The starting design is a minibinder of 88 residues, directed at an Actinomycetes protein of the GNAT acetyltransferase family.

Target: MLTLTRTDGYELCTDPDRIDVDRVHRWLSTEAYWARDRPYEVTARAIANSMVFGVYRPGDGIQVAFARVVTDRATVAWLSDVFVDPAERGRGLGGWLAATARDAVTELGVYRMLLATDDAHGVYAQVGFTSLAKPQNLMELMRPQPWVTPVTDKEPNRLRPLR

Starting design: MSLTEAQLSDIEILKYEIIDYMMDNPDLSPEVKERLDALLARLNEILEAAKDPEFANDPDWAAQAWADYLEIREQFEQIQEEVEEARR

Predicted starting complex, target first:
């Protein structure tokens, strides 16, 4: 378990019991393009099975940012669901989350950490991520998400930034 | 004098603020991205050097590192203002 405090009083903590699951669910299901309409139970299950990172505001302790890492804690990790409350942006919280997640994964001895982003490649490069050396070596099996309303055949969802 | 813990924290916070700004603004011009990358490189050099007690405890190095930090903060603010004005 890790707890870090910045000199301005923001606290980053990896205790899953501190995660405000309702708040994270609301952020991801309504404001994150990659997680639109994600049900509460899916968010709760993802949190329960991931390393989780929360940032908490000084004074009132309200959670203002979130990230999670999917990992076997041994061979591979996937940084996911990085989100900062829009009212708290501009304070370096997103970069702090990403760098802390990288360091936590590195401390476990995991040697490969992945993420997917539409538009933040240069920013994650500052955290240490690079483009895949062999992108053709990754394959996916894609199923329709059971909770997503079908997209009309004329208007595919278009998106946006990773947060 | 050496860099204080508060000063090192301020330097590290500025680094994360720049990273956060770039994450929130994915459509910045290549020129703006290059300027921001240069600021990050300077901050990373300061933070890496500060891990060596020979540098961190050298008052001449510490005074210069802090002055560089203040200049970098001012340059970051100028870049943000330029981007805001260009978006009108």
């Amino acid at each position: 378990m890790l707890t870090l405090t910045r000199t301005d009083g923001y606290e980053l903590c990896t205790d899953p019991d501190r995660i405000d699951v309702d708040r994270v669910h609301r952020w991801l299901s309504t404001e994150a393009y990659w997680a639109r309409d994600r049900p509460y139970e899916v968010t709760a299950r993802a949190i329960a099975n991931s390393m989780v990172f929360g940032v908490y505001r000084p004074g009132d302790g309200i959670q203002v940012a979130f990230a999670r890492v999917v990992t076997d804690r041994a061979t591979v990790a996937w940084l996911s669901d990085v989100f900062v409350d829009p009212a708290e942006r501009g304070r370096g919280l997103g970069g702090w989350l990403a760098a802390t997640a990288r360091d936590a994964v590195t401390e476990l001895g995991v040697y490969r950490m992945l993420l997917a982003t539409d538009d933040a490649h240069g920013v994650y490069a500052q955290v240490g991520f690079t483009s895949l050396a062999k992108p053709q070596n990754l394959m996916e099996l894609m199923r329709p998400q059971p909770w997503v309303t079908p997209v009309t055949d004329k208007e595919p969802n278009r998106l946006r930034p990773l947060r | 004098m050496s860099l204080t813990e508060a000063q090192l924290s301020d330097i590290e916070i500025l680094k994360y603020e720049i990273i956060d700004y770039m994450m929130d603004n994915p459509d910045l011009s290549p020129e703006v991205k290059e300027r921001l990358d240069a600021l990050l490189a300077r901050l990373n050099e300061i933070l890496e050097a500060a891990k060596d007690p020979e540098f961190a405890n050298d008052p001449d190095w510490a005074a210069q590192a802090w002055a560089d930090y203040l200049e970098i903060r001012e340059q970051f603010e100028q870049i943000q203002e330029e981007v805001e004005e260009a978006r009108r």

The binder rests its first helix against the target. Its Ile13 lies on target Arg6, Tyr16 on Gly92 and Gly95, and Glu17 on Arg91. Farther along, its Ile19 meets target Val123 and Gln126, and Met23 also touches Val123. All structures and binding effects here are computed, not measured.

What happens with valine in place of Met22, in the binder's first helix?

Prediction: The substitution is predicted to be harmless. Neither side chain keeps a steady hold on the target, so there seems little to lose. Met22 stays.

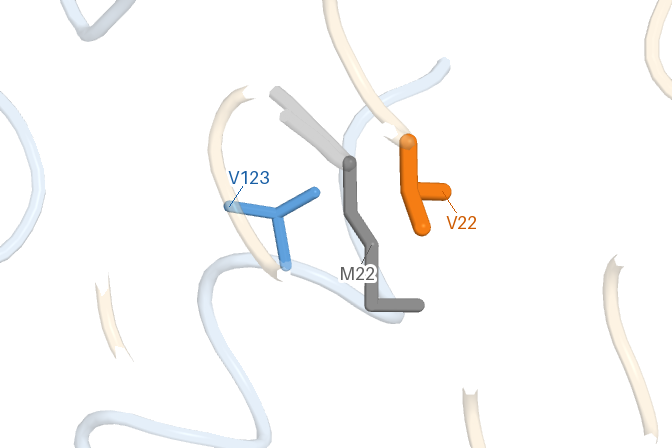
Valine in place of Met22 near target Val123, with the old side chain gray, the new one orange and target residues blue. Throughout, dashed lines are the polar contacts of just the one model drawn; the description keeps to bonds found in a majority of the models.

What about phenylalanine in place of Ile19, on the same helix?

Prediction: This is expected to enhance affinity greatly. The ring keeps target Val123, gives up Gln126 and adds Gly95, Tyr124 and Val127. Binder Asp20 also gains contact with target Gly94 and hydrogen bonds to the backbone of Leu93 and Gly94. The larger, flat side chain probably fills a hydrophobic hollow that isoleucine cannot span. This mutant becomes the best design so far.

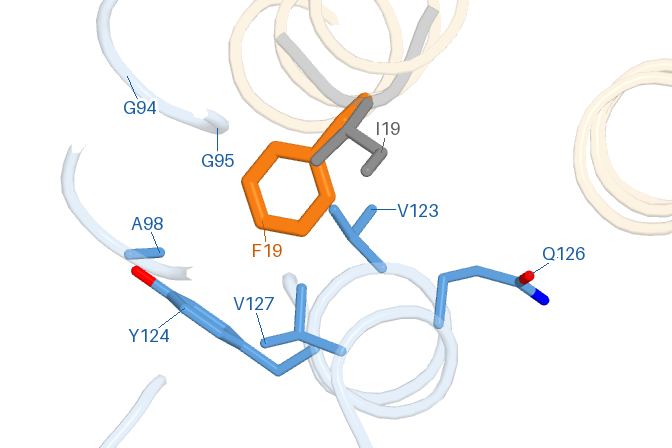
Phenylalanine in place of Ile19, with target Gly95, Val123, Tyr124 and Val127.

Does leucine in place of Ile13, earlier in that helix, make a difference?

Prediction: The mutant is predicted to bind worse. Isoleucine rests against target Arg6, whereas leucine only grazes Arg6 and Arg91, although binder Phe19 picks up target Gly94. The two are equal in size, so shape probably matters. Ile13 stays.

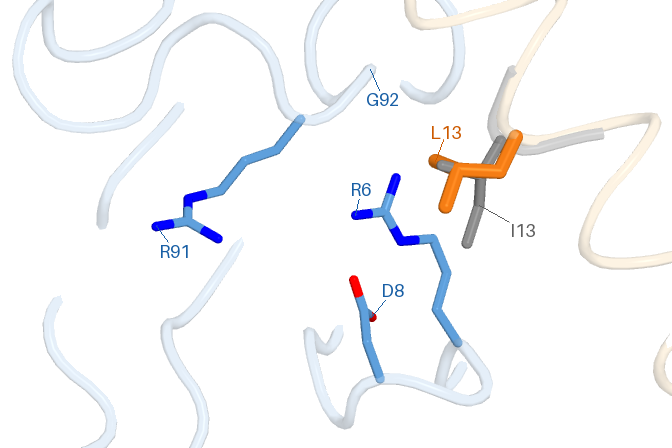
Leucine in place of Ile13, with target Arg6 and Arg91.

Suppose we put glutamine in place of Phe19 and isoleucine in place of the loop residue Pro26?

Prediction: Together they are expected to reduce affinity sharply, and no reliable binding position emerges. A polar amide probably suits the ring's hydrophobic site poorly, but proline's contact with target Asp119 is also at stake, so the effects cannot be separated.

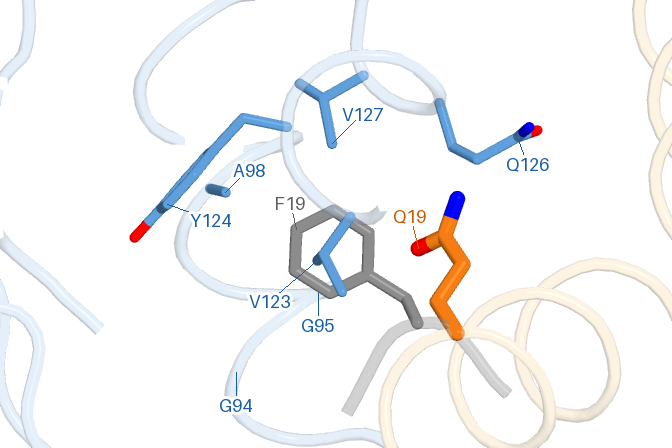
Glutamine in place of Phe19, with target Gly95, Val123, Tyr124 and Val127.

How does methionine in place of Leu40, on the second helix, fare?

Prediction: It is predicted to be helpful. Both side chains lie against target Gln126, so the contacts do not explain the gain, though flexible methionine may fit more comfortably. Met40 joins Phe19 in the best design so far.

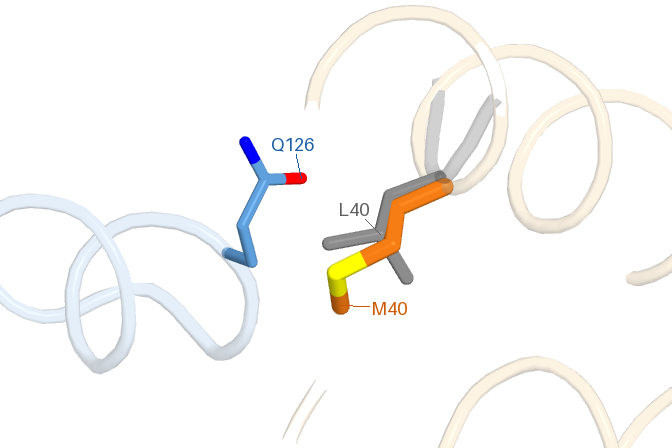
Methionine in place of Leu40, with target Gln126.

What follows from isoleucine in place of Phe19, restoring the original residue?

Prediction: This mutant is predicted to bind far worse. Isoleucine reaches only target Gly122 and Val123, and the binder shifts. Its Asp10 takes over from Ser9 in hydrogen bonding to target Thr7, and its Asp20 loses contact with target Gly92. The ring appears to help seat the whole helix.

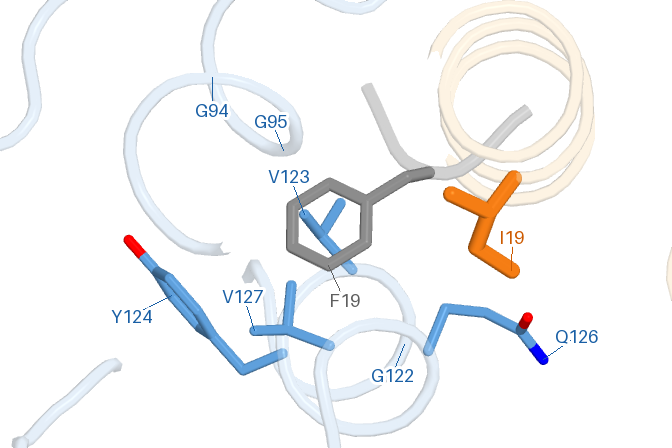
Isoleucine in place of Phe19, with target Gly122, Val123 and Tyr124.

Now take asparagine in place of Asp20 and, on the second helix, glutamine in place of Ala41: what results?

Prediction: The pair is predicted to be very harmful, leaving the binder's placement uncertain. Ala41 hardly reaches target Gln126, whereas Asp20 lies against target Gly92 and Gly94 and hydrogen bonds to the backbone of Leu93, Gly94 and Gly95. That makes position 20 the likelier cause, though this mutant cannot establish it.

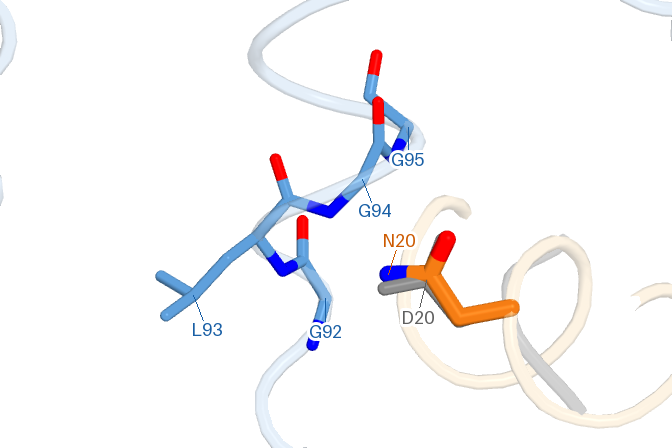
Asparagine in place of Asp20, laid onto the earlier design's pose, with target Gly92 through Gly95.

And with aspartate in place of Ser9, early in the first helix, alongside asparagine in place of Asp20?

Prediction: Affinity is expected to fall steeply, with no dependable docking. Ser9 hydrogen bonds to target Thr7, so two polar contact points change at once, and we cannot judge Asp9 by itself.

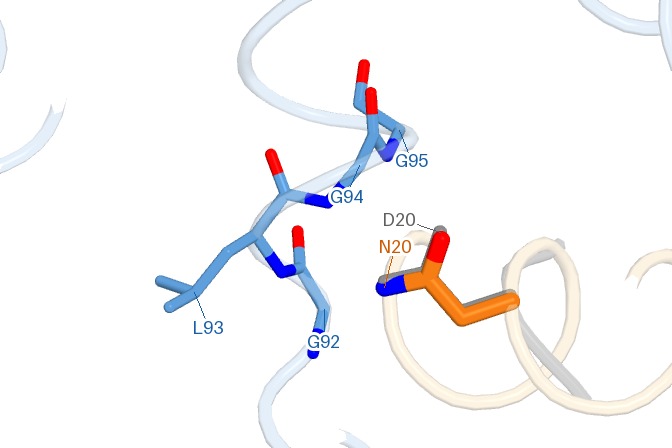
Asparagine in place of Asp20, overlaid on the earlier pose, with target Leu93, Gly94 and Gly95.

What do arginine in place of Asp20 and, on the second helix, isoleucine in place of Asn44 do?

Prediction: The mutant is predicted to bind much worse, and its position is unresolved. Arginine is long and positive, and its side chain cannot accept hydrogen bonds as aspartate does. Asn44 only brushes target Gln126, but its share in the loss is unknown.

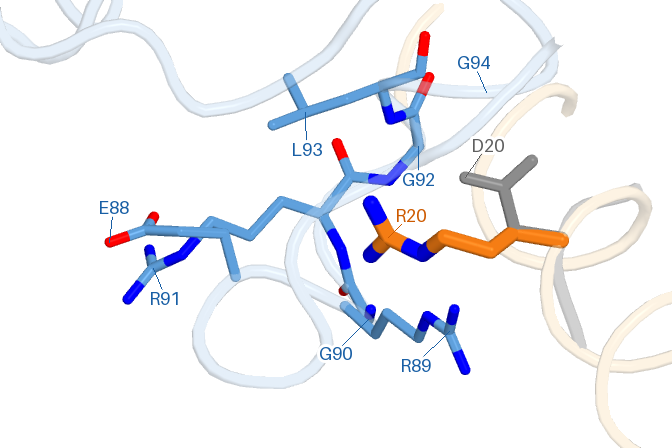
Arginine in place of Asp20, overlaid on the earlier pose, with target Arg89, Arg91 and Gly94.

How about leucine in place of Tyr16, with tyrosine in place of its neighbor Glu17?

Prediction: These are expected to reduce affinity greatly, and no convincing complex forms. In the best design so far, Tyr16 covers target Gly92, Gly95, Trp96 and Ala99, while Glu17 lies against target Arg91. Losing either the broad ring or the negative charge beside arginine could be responsible.

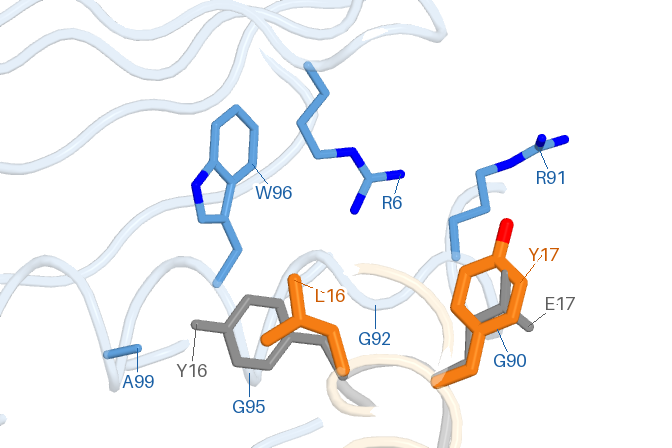
Leucine in place of Tyr16 and tyrosine in place of Glu17, with target Arg91, Gly92, Gly95 and Trp96.

What comes of alanine in place of Ser9 and glycine in place of Ile13?

Prediction: A large loss of affinity is expected. Alanine has no hydroxyl to bond with target Thr7 and scarcely touches it, while glycine loses target Arg6 and may also loosen the helix. A new contact between binder Asp24 and target Arg89 does not compensate.

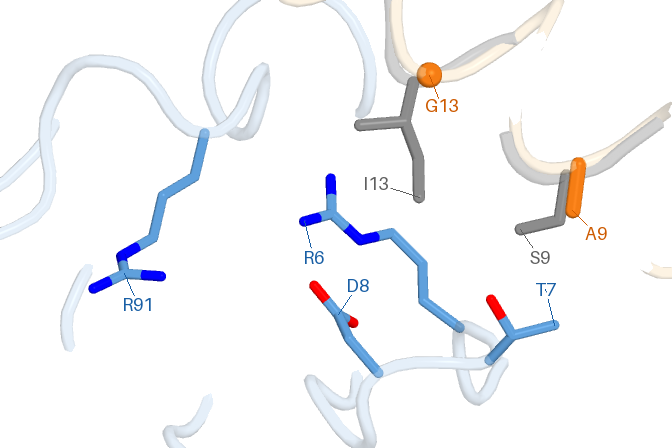
Alanine in place of Ser9 and glycine in place of Ile13, with target Arg6 and Thr7.

What is the effect of tyrosine in place of Phe19?

Prediction: The added hydroxyl is predicted to be harmful. The ring keeps target Val123 but trades Gly95, Tyr124 and Val127 for Gly122 and Gln126, as though the hollow had no room for a polar tip. The binder shifts: its Ser9 leaves target Thr7, and its Asp20 leaves Gly92. Its Ile13 meets target Trp96, and its Glu12 forms a salt bridge with target Arg102 but also nears the like-charged Asp103.

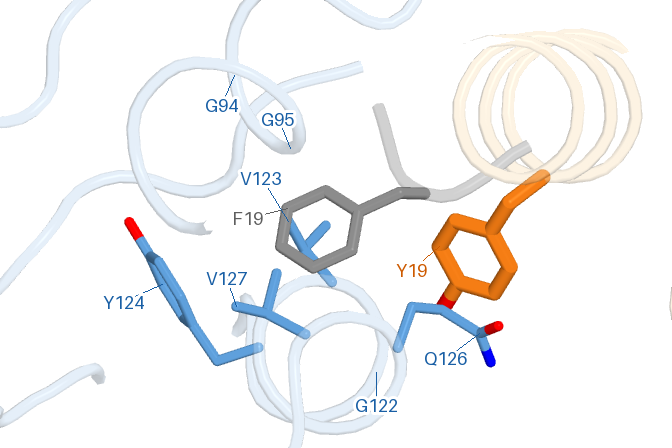
Tyrosine in place of Phe19, with target Gly122, Val123, Tyr124 and Gln126.

What does asparagine in place of Asp20 do on its own?

Prediction: It is expected to reduce affinity drastically, leaving no trustworthy placement. Target Leu93, Gly94 and Gly95 begin a helix, where exposed backbone NH groups typically welcome a negative charge. Asparagine has a similar shape but lacks that charge and one acceptor oxygen, probably weakening the anchor. This could suffice to explain both earlier Asn20 mutants.

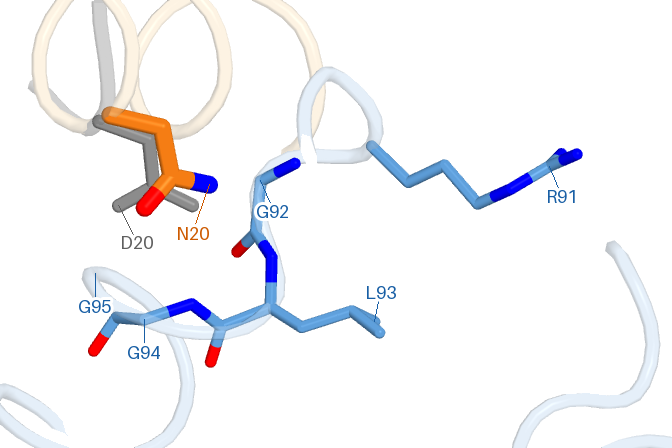
Asparagine in place of Asp20, overlaid on the earlier pose, with target Arg91 through Gly95.

Where does histidine in place of Asn44 leave us?

Prediction: Binding is predicted to be about the same. Asparagine's glancing contact with target Gln126 disappears and histidine makes no lasting one, suggesting that this position contributes little. Asn44 stays.

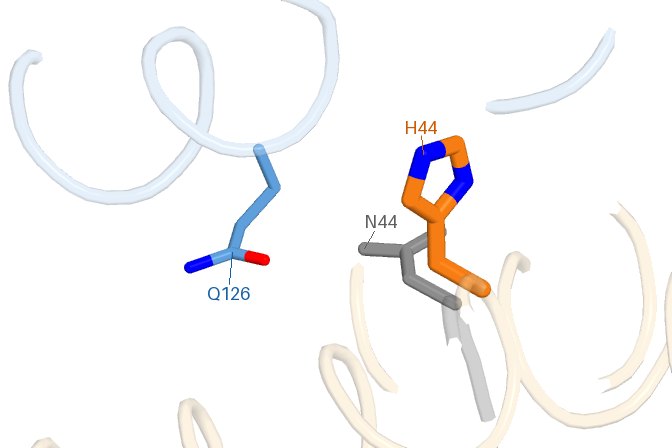
Histidine in place of Asn44, with target Gln126.

And glutamate in place of Asp24, late in the first helix?

Prediction: No real change in affinity is expected. The longer side chain settles against target Arg89, which aspartate only skims, but an extra contact need not bring a benefit. Asp24 stays.

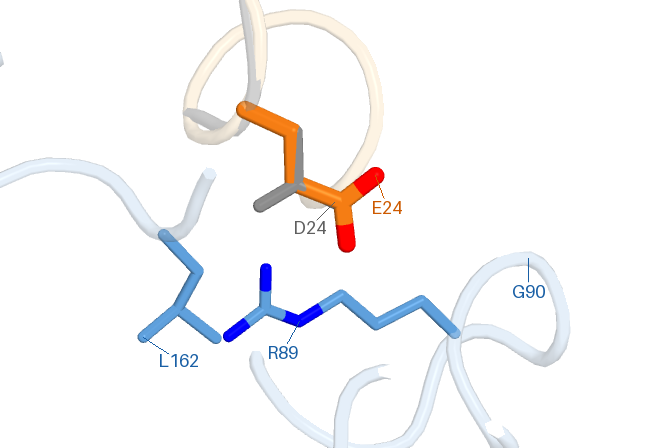
Glutamate in place of Asp24, with target Arg89 and Gly90.

What if we combine methionine in place of Glu17 with leucine in place of Phe19?

Prediction: This mutant is predicted to bind far worse. Methionine still meets target Arg91, though without a charge, and leucine reaches only target Val123 and Gln126. Binder Asp20 and Met23 lose contact with target Gly94 and Ala120 respectively, while binder Asn44 gains a hydrogen bond to Gln126. The missing ring fits the earlier losses at position 19, but Met17 may contribute.

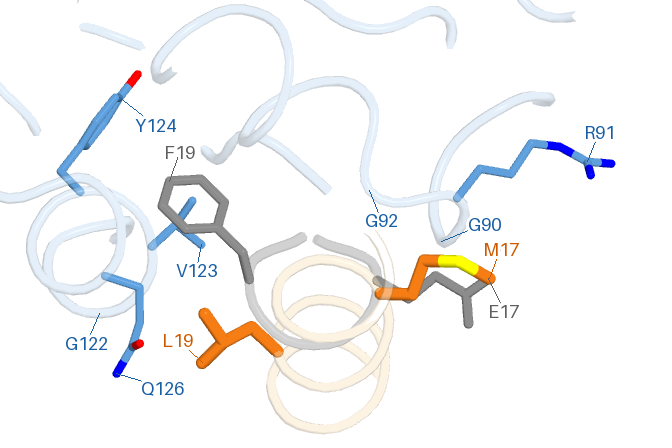
Methionine in place of Glu17 and leucine in place of Phe19, with target Arg91, Val123 and Gln126.

What happens with glutamate in place of Ser9 and phenylalanine in place of Lys15, both on the first helix?

Prediction: The pair is expected to enhance affinity. Glutamate keeps a hydrogen bond to target Thr7, adds one to its backbone and reaches target Arg6. Lys15 has no stable partner, whereas phenylalanine lies on target Gln126 and Val127, plausibly extending the hydrophobic patch. Either or both may account for the gain, and both are kept.

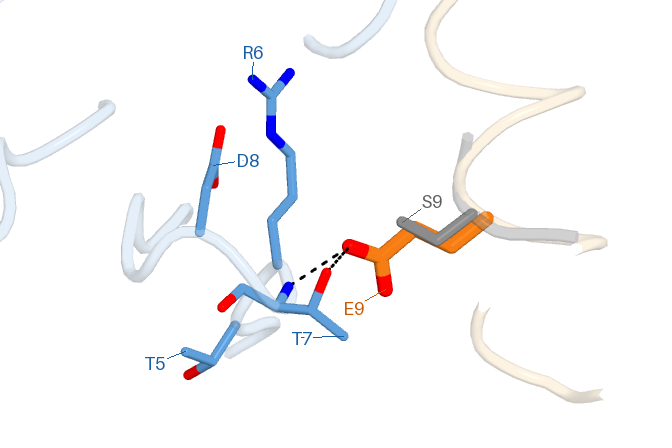
Glutamate in place of Ser9, with target Arg6 and Thr7.

That mutant is the best overall. It carries Glu9, Phe15, Phe19 and Met40, has a confidently modelled interface, and is predicted to bind far better than the starting design.

Final design: MSLTEAQLEDIEILFYEIFDYMMDNPDLSPEVKERLDALMARLNEILEAAKDPEFANDPDWAAQAWADYLEIREQFEQIQEEVEEARR

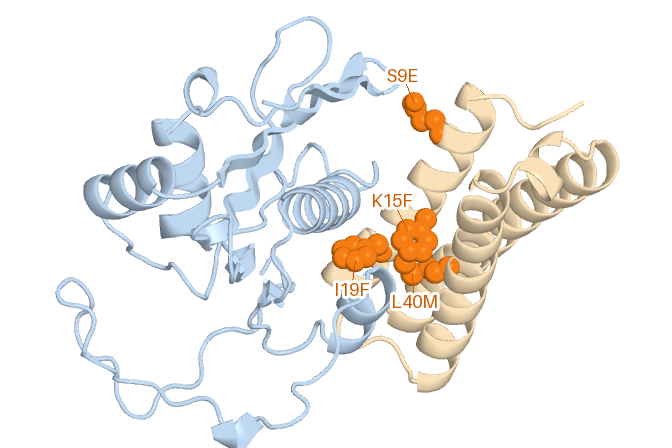
The final complex, with the target pale blue, the binder pale orange and the side chains that differ from the start as orange spheres.

So what does this target want? The predictions favor a helix anchored by two adjacent binder residues: phenylalanine at 19, against target Gly95, Val123, Tyr124 and Val127, and aspartate at 20, bonded to the backbone of target Leu93 through Gly95. Around them, they favor isoleucine at 13 against target Arg6 and methionine at 40 against target Gln126.

On evidence from paired substitutions only, they also favor a hydrogen-bonding glutamate at 9 beside target Thr7 and phenylalanine at 15 over target Val127, along with keeping the broad Tyr16 and the acidic Glu17. Binder positions 22, 24 and 44 tolerate the individual substitutions tried. The changes to avoid are a smaller side chain or an added hydroxyl at 19, leucine at 13, and loss of the carboxylate at 20.